# Designing a minibinder against an Enterococcus DsbA family protein

Target, a DsbA family protein from Enterococcus: MDISTINALPAKTMNGLVIGEDSAPIKMYEFMNVRCPFCKQWFEEYYDLLTEYVNEGKVQRIIKLFDKEKESLLPGNVMHEHINYELPLKGLMDIRQIYATQNDWGKLSLDGVRQFAEDNLELSKMDNTTIAQQVIAEAEASNIKFVPTVIVNDHIFDENISREELLDILNEK

Starting binder: GEAIEEFLESLEDEFEFIIAGMELIKQLPPEERREAMDALKEKEDPDELRRFVRELIEEYGLEPTFQ

Computed backbone of the complex, before any changes:
């Protein structure tokens, strides 16, 4: 991923699904869309590692669900309407389930996706308009065009990061 | 050959090509996977994705997997 045009500063906000303690020294800002297979890879490969760092109070994750205008990604935007930001741990587990079932809902019509979310995943539609608009504005101000885009300190990366590289970043002094 | 074309014809949309590409890239030598993933992500339309998937199979002699 070419990061030469990204300005991370506008993206370093608490606008997102906030997992972990405010006192955690490392803030991880994760721009994602739940229809994107590359985002699924990032989320699933590092779920256990990042959960360990969150539970140890080292990392706070701010997951920024980025609604995209590309027609193929519109199903992800529908799923994003079903995340309850007031219950972060439930929100995280729901994202996990949404990614786990991506092949079941990803090709449905938008009404079909909504029905899958509400009937099959038993999620409730939320009014997430404000936070969705804030995430879009942050991505635009930061020139973030691709998902996933992950920001930790001065590091900007995507799902191609190796475990060793990620550990080096997370253990910097 | 005909197996490659039959496989490619079984893929209907952009994300099926992307997922197929991601699975094929796992068959590459580890040192080549990052560059291949970067190239996959840069494809902007289904025709580019189809060509990319075909080239992976042909250049590396990979085994496509039908879903």
């Amino acid at each position: 991923m070419d990061i030469s045009t990204i300005n991370a500063l506008p993206a370093k906000t608490m606008n997102g699904l906030v997992i972990g303690e405010d006192s955690a020294p490392i803030k991880m800002y994760e721009f994602m869309n739940v229809r994107c297979p590359f985002c699924k890879q990032w989320f699933e490969e590092y779920y256990d590692l990042l959960t360990e760092y969150v539970n140890e109070g080292k990392v706070q994750r701010i997951i920024k669900l980025f609604d995209k205008e590309k027609e193929s990604l519109l199903p992800g935007n529908v799923m994003h309407e079903h995340i309850n930001y007031e219950l972060p741990l439930k929100g995280l587990m729901d994202i996990r389930q949404i990614y786990a079932t991506q092949n079941d809902w990803g090709k449905l019509s938008l009404d079909g996706v909504r029905q899958f979310a509400e009937d099959n995943l038993e999620l409730s539609k939320m009014d997430n308009t404000t936070i969705a608009q804030q995430v879009i504005a942050e991505a635009e101000a930061s020139n973030i065009k691709f998902v996933p885009t992950v920001i930790v300190n001065d590091h900007i990366f995507d799902e191609n990061i190796s475990r060793e590289e990620l550990l080096d970043i997370l253990n910097e002094k | 050959g005909e197996a490659i074309e039959e496989f490619l014809e079984s893929l209907e949309d952009e994300f099926e090509f992307i997922i197929a590409g991601m699975e094929l890239i796992k068959q590459l030598p580890p040192e080549e996977r990052r560059e291949a993933m970067d190239a996959l992500k840069e494809k902007e339309d289904p025709d580019e994705l189809r060509r990319f998937v075909r080239e992976l199979i042909e250049e590396y002699g990979l085994e496509p997997t039908f879903q």

All structures and outcomes below are computed predictions, and none has been tested experimentally.

## The surface around target P37 and F38

Step 1 makes the replacements F15Q and R34N in the starting binder, which is the first template (the best design so far). Binder F15 rests against target R35, P37, S72 and L73, while R34 hydrogen-bonds to the target's N160 backbone and pairs with E165. As for this pair, the binder ends up with far worse predicted binding. No reliable pose emerges. Losing an aromatic contact and a salt bridge together probably weakens both ends of the interface.

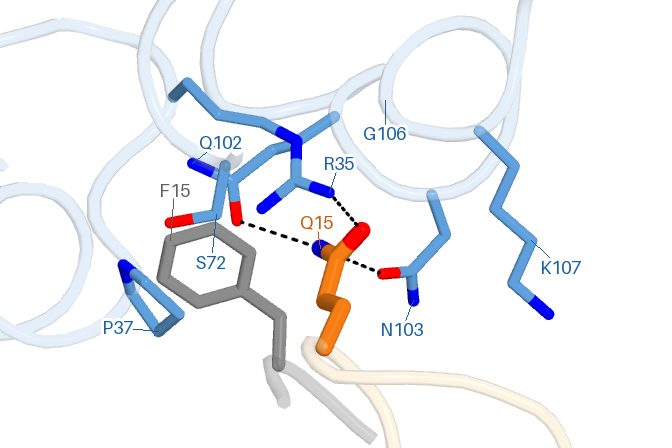
F15Q beside target R35, P37, S72 and K107, with the old side chain gray, the new one orange and target residues blue. Each close-up shows one of several predicted models, with close polar atoms joined by dashes; the description keeps to bonds found in a majority of the models.

Step 2 tries E16L and I19K. Binder E16 forms a salt bridge with target K107, and I19 lies on target P37. The predicted effect is unfavorable for binding. L16 only grazes K107. K19 hydrogen-bonds to target Q102 and N103 but sits near the like-charged target K40, and binder E14 loses target K70 and S72. Poorer charge matching is a plausible cause.

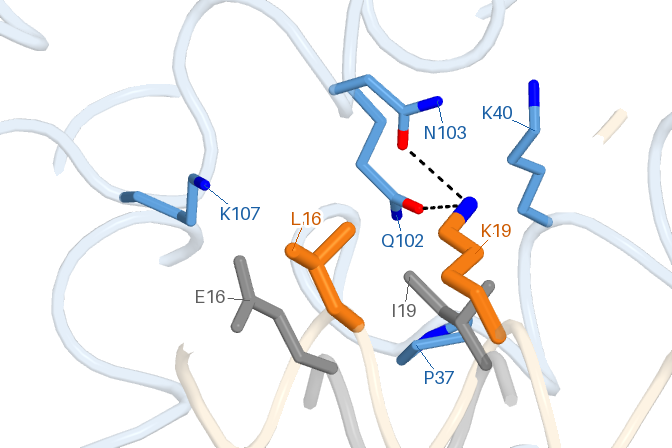
I19K and E16L with target P37, K40, Q102, N103 and K107.

Step 3 combines D13N, in a binder loop that brushes target K107, with I19R at the contact with target P37. Against the template, the variant is predicted to bind much more weakly. Its placement is uncertain, but both replacements make the binder more positive near target lysines, which may be the difficulty.

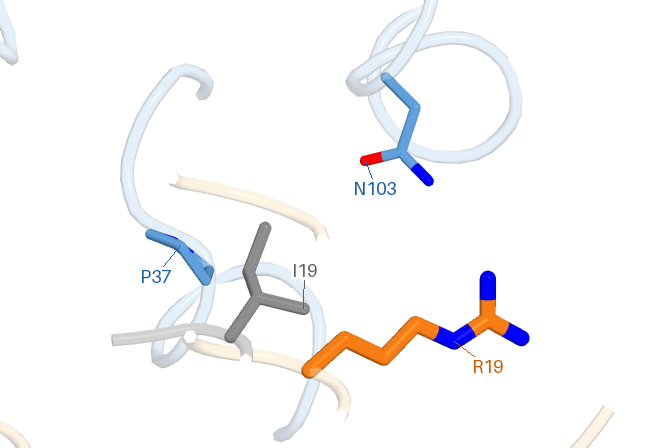
I19R with target P37 and N103.

Step 4 introduces E16W and M37Y. Binder E16 pairs with target K107, and M37 lies against target F38, E159 and N160. After these replacements, the binder likely binds far more loosely. The model cannot place it confidently. The salt bridge is no longer possible, and either ring might crowd the interface.

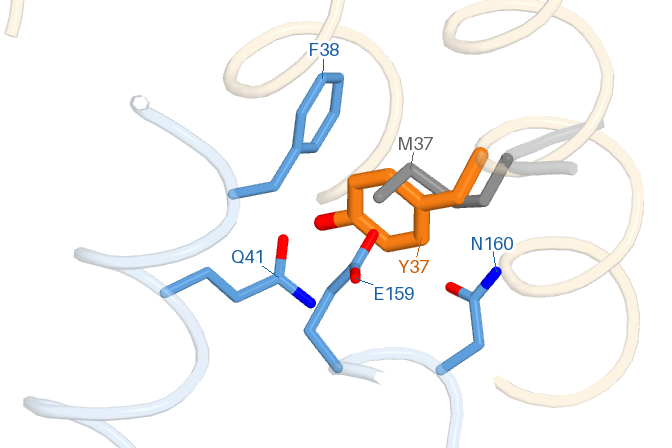
M37Y with target F38, Q41, E159 and N160.

Step 5 replaces two methionines, through M22I and M37Q. Binder M22 covers target P37, F38 and Q41, while M37 meets target F38, E159 and N160. Computed against the template, the outcome is positive for binding, and both replacements are carried forward. I22 keeps the P37 and F38 contacts. Q37 still lies against F38 and N160 and adds hydrogen bonds to target Q41 and E159, so an amide appears to suit this partly polar site, although its effect is not isolated. Binder F15 also shifts toward target Q102, N103 and G106, and E14 loses target K70.

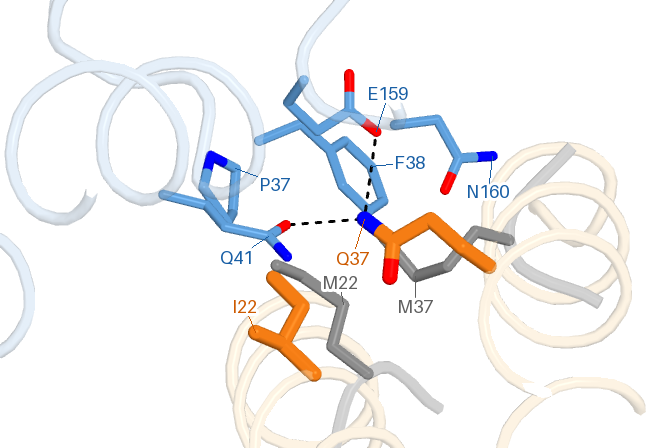
M37Q and M22I with target P37, F38, Q41, E159 and N160.

## Helix 3 and the target's D158–N160 loop

Step 6 tests I22F and D38Y. Binder I22 sits on target P37 and F38, and D38 hydrogen-bonds to target N160. Here the binder ends up with much worse modelled binding. F22 reaches target Q41, and Y38 contacts target M1, F146 and D158. However, binder F15 leaves P37, I18 leaves F38, and R34 loses its backbone hydrogen bond to N160. The larger rings seem to gain their contacts by displacing central ones.

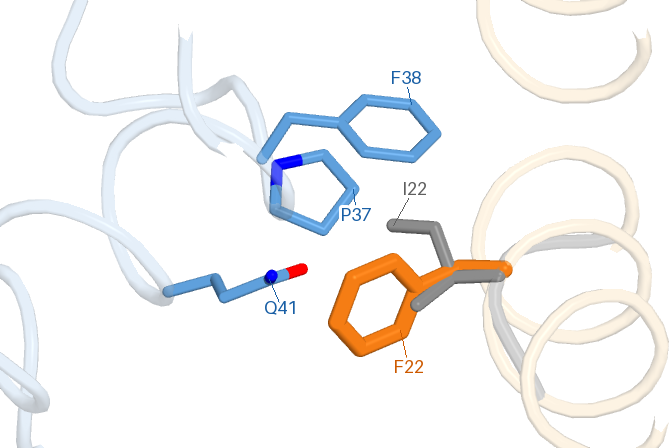
I22F with target P37, F38 and Q41, the old binder laid onto the new pose.

Step 7 pairs Q37H with K41G. Binder Q37 hydrogen-bonds to target Q41 and E159, while K41 lies on target F38 and forms salt bridges with D158 and E159. The predicted effect on binding is strongly unfavorable, with no dependable pose. Glycine removes the charge facing the acidic loop and tends to destabilize helices, and histidine may not reproduce glutamine's hydrogen bonds.

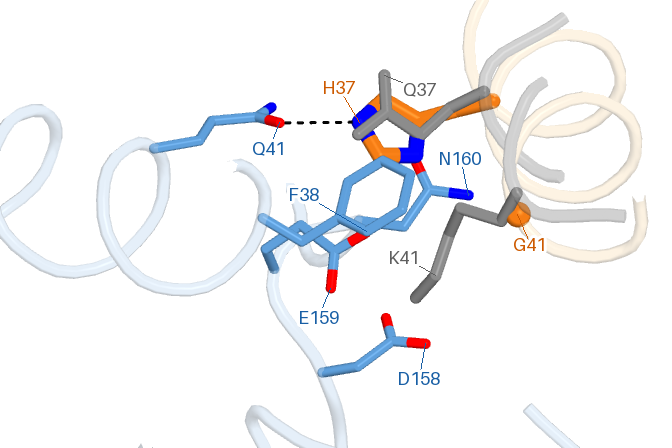
Q37H and K41G with target F38, Q41, D158, E159 and N160.

Step 8 makes E16D and Q37R, altering the binder's partner for target K107 and its link to target Q41 and E159. Relative to the template, the variant is expected to bind far more weakly. D16 retains the salt bridge. R37 pairs with target E45 but gives up F38 and the hydrogen bonds to Q41 and E159, making it the likelier cause.

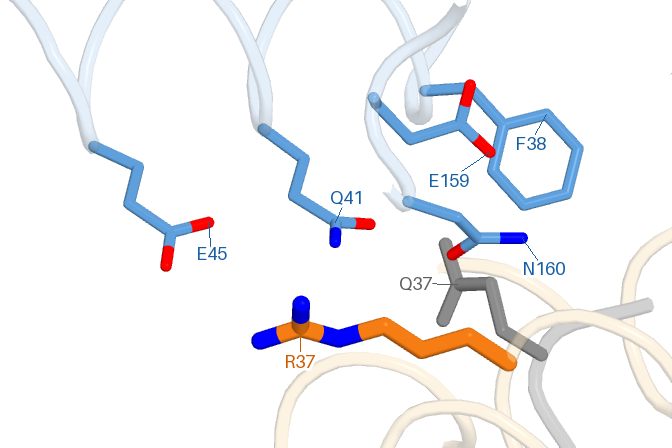
Q37R with target F38, Q41, E45, E159 and N160.

Step 9 tries D13Q and Q37Y. Binder D13 lightly touches target K107, and Q37 sits among target F38, Q41, E159 and N160. After this change, predicted binding is much looser, and the pose is unresolved. Tyrosine at binder position 37 has now accompanied a large loss with different partner replacements, suggesting that the ring fits poorly.

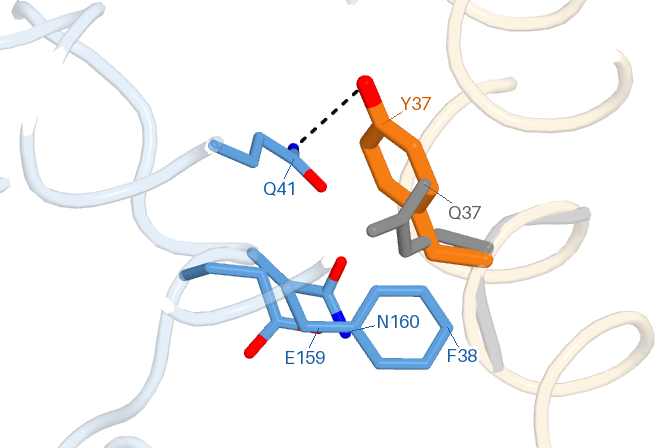
Q37Y with target F38, Q41, E159 and N160.

Step 10 introduces I19T and K41R. Binder I19 now only skims target P37 and N103, while K41 touches target F38 and pairs with D158 and E159. The computed outcome is positive for binding, and the variant becomes the template. T19 remains marginal. R41 keeps both salt bridges, lies closer against D158 and adds a hydrogen bond to the target's V147 backbone, plausibly because its broad guanidinium group can serve several acceptors. Binder E14 regains target K70, and F15 returns to S72 and L73, so either replacement may contribute.

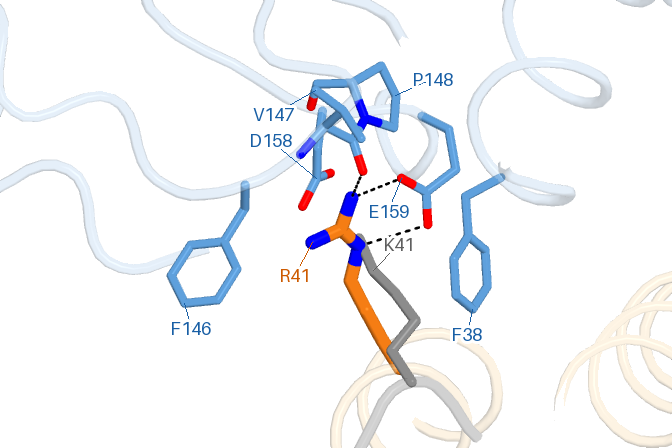
K41R with target F38, F146, V147, P148, D158 and E159.

Step 11 combines E16K and D38Y, at the binder's salt bridge to target K107 and its hydrogen bond to target N160. With these, the binder ends up binding worse in the prediction. K16 finds no stable partner, and binder E12 and E14 lose their salt bridges too. Y38 hydrogen-bonds to target M1 and D158, which apparently does not compensate.

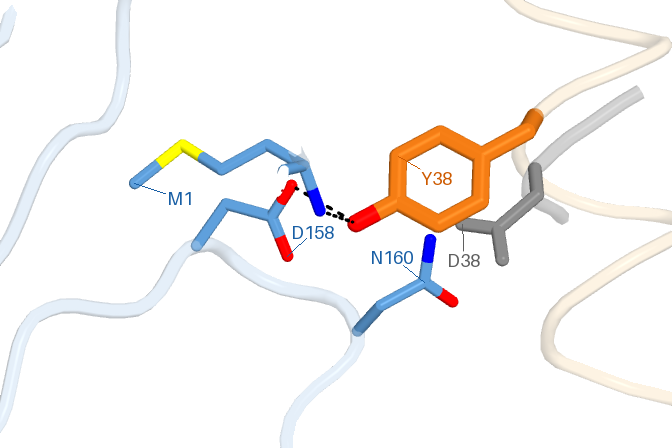
D38Y with target M1, D158 and N160.

Step 12 tests R34D and D38E. Both original binder residues hydrogen-bond to target N160, and R34 also pairs with target E165. The modelled effect is unfavorable for binding. D34 keeps the backbone hydrogen bond but loses the salt bridge, while the longer E38 scarcely meets N160. Both losses probably loosen the hold on this acidic region.

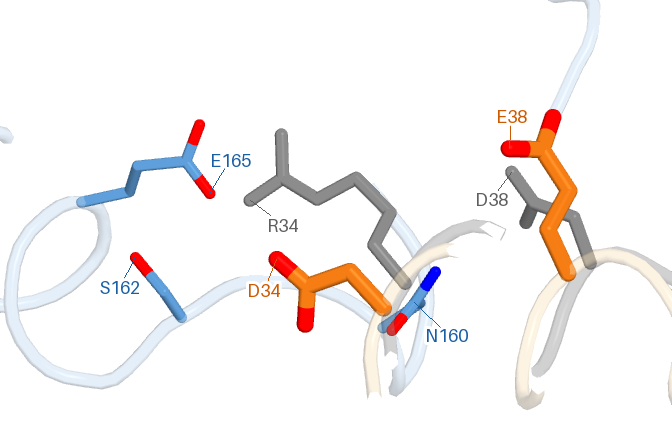
R34D and D38E with target N160, S162 and E165.

## The core and its charged flanks

Step 13 makes E12T and I18T. Binder E12 pairs with target K107, and I18 rests on target P37 and F38. Variant and template are predicted to bind about equally, so the template stays. T12 hydrogen-bonds to K107, and binder D13 picks up a salt bridge to it. T18 keeps both contacts, perhaps because threonine is branched like isoleucine.

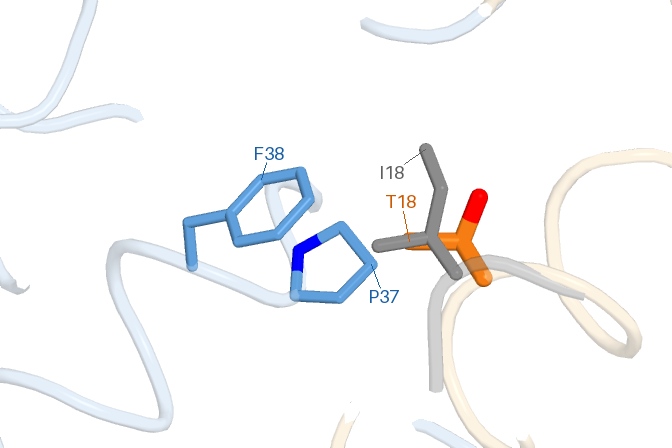
I18T with target P37 and F38.

Step 14 introduces R34Q and R41Q. Binder R34 pairs with target E165, and R41 with target D158 and E159. After these replacements, the binder likely binds far more loosely. Binder Q34 hardly reaches target N160. Binder Q41 hydrogen-bonds to target D158, E159 and N160 but loses V147. Neutral hydrogen bonds seem a poor substitute for positive charge here.

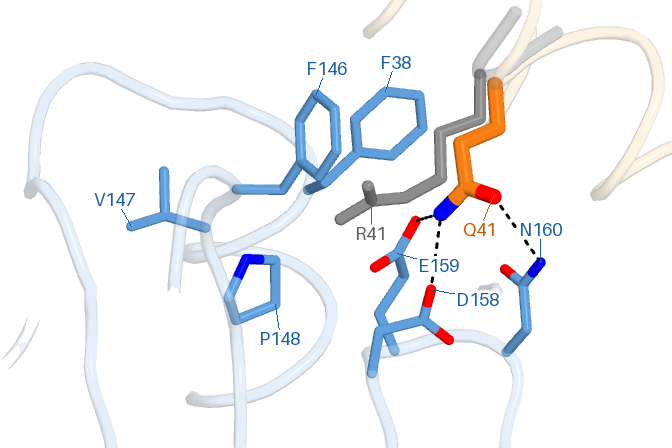
R41Q with target F38, V147, D158, E159 and N160.

Step 15 tries L40Q and Q67A. Binder L40 lies on target F38, and the terminal Q67 grazes target N103. The computed outcome is strongly negative for binding. Q40 still touches F38, A67 has no lasting contact, and the binder loses the contacts of F15 with target S72 and L73 and the backbone bond of R34 to target N160. A polar amide may cover the F38 ring less well than leucine does.

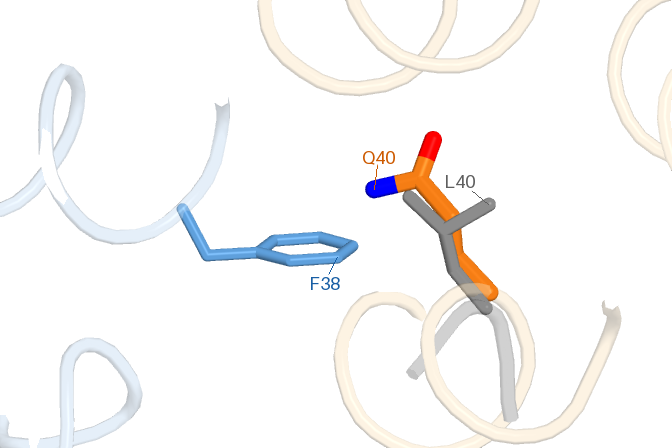
L40Q with target F38.

Step 16 combines E12T and E16D, both at binder residues that form salt bridges with target K107. With this pair, the binder ends up with better predicted binding, and both replacements enter the template. T12 hydrogen-bonds to K107, and the shorter D16 keeps its salt bridge. The contacts do not clearly explain the gain. This result does support blaming Q37R, rather than E16D, for the loss in step 8.

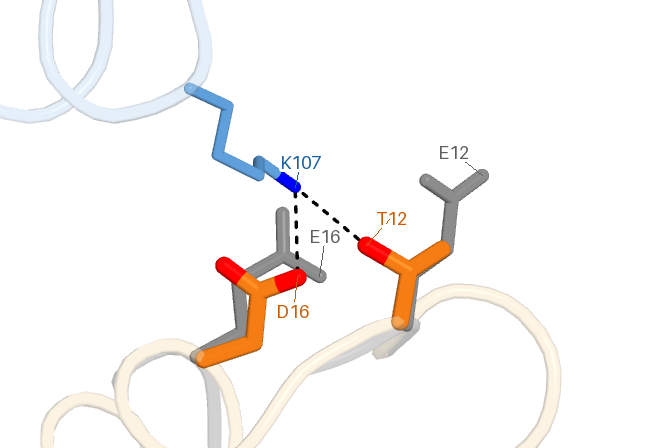
E16D and E12T with target K107.

Step 17 tests E14R and L40V. Binder E14 pairs with target K70, and L40 touches target F38. The predicted effect is unfavorable for binding. R14 puts a like charge beside K70, the most evident liability. V40 still reaches F38, though binder R41 sits less closely against target D158.

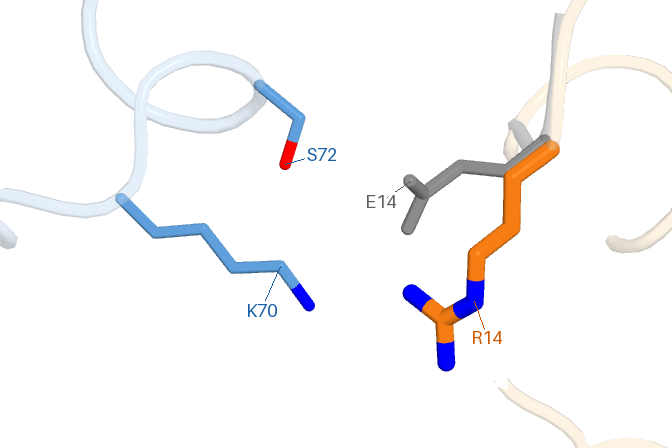
E14R with target K70 and S72.

Step 18 makes I22K and Q37T. Binder I22 covers target P37, F38 and Q41, and Q37 hydrogen-bonds to target Q41 and E159. Against the template, the variant is predicted to bind much more weakly, and no convincing pose is found. Lysine brings charge onto a hydrophobic patch, and threonine is probably too short to replace glutamine's bonds.

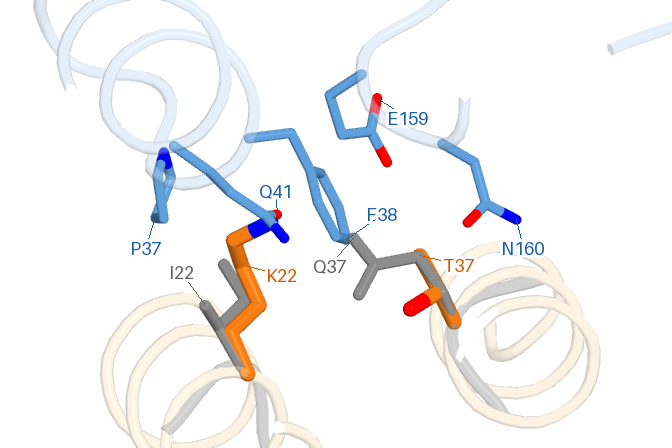
I22K and Q37T with target P37, F38, Q41, E159 and N160, the variant laid onto the earlier design's pose.

Step 19 pairs I18T with P46V. Binder I18 rests on target P37 and F38, while P46, in helix 4, has no persistent target contact. After these replacements, the binder likely binds about as before, and the template is retained. T18 again keeps both contacts, and V46 stays clear of the target. Binder F15 moves from target S72 and L73 toward Q102 and N103, a shift that has accompanied both gains and losses.

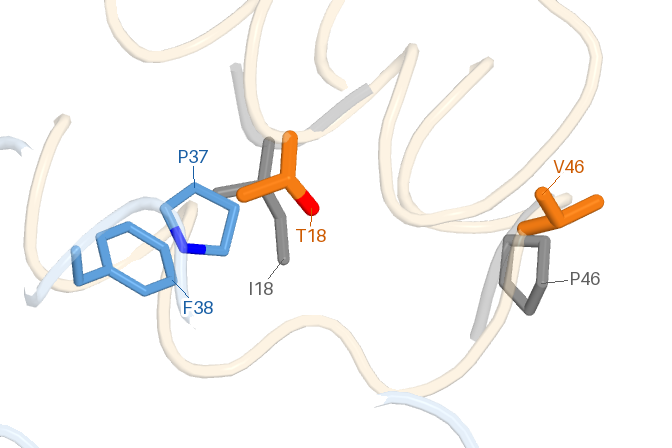
I18T and P46V with target P37 and F38.

## The complete interface

The best design is that of step 16, carrying E12T, E16D, I19T, M22I, M37Q and K41R. It has a confidently modelled interface and is predicted to bind far better than the starting binder.

Final binder: GEAIEEFLESLTDEFDFITAGIELIKQLPPEERREAQDALREKEDPDELRRFVRELIEEYGLEPTFQ

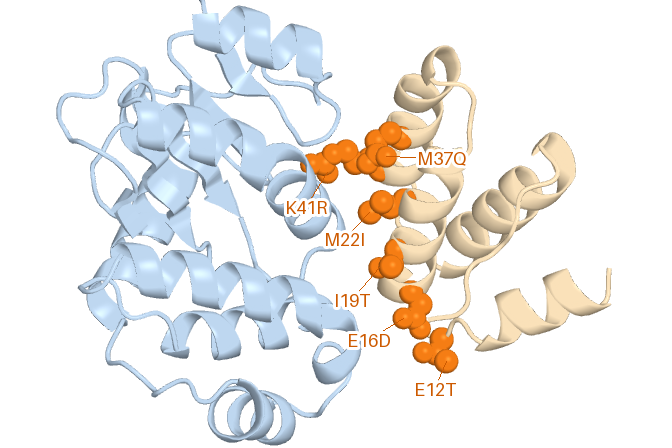
The whole final complex, with the target pale blue, the binder pale orange and side chains that differ from the start as orange spheres.

Because the replacements were tested in pairs, preferences at single positions remain inferences. The predictions favor a largely hydrophobic cover over target P37 and F38, supplied by binder F15, I18, I22 and L40, with threonine tolerated at position 18. At the polar edge of this patch, they favor glutamine at binder position 37, bridging target Q41 and E159.

On one flank, the predictions favor positive binder residues: R41 for target D158, E159 and the V147 backbone, and R34 for target E165, with binder D38 hydrogen-bonding to target N160. On the other, they favor acids: binder E14 for target K70 and D16 for target K107, assisted by T12.

They argue against removing or reversing these paired charges, adding positive charge at binder positions 19 or 22, putting polar side chains at 15 or 40, and placing bulky rings at 22, 37 or 38, where even added contacts can come at the expense of the central fit.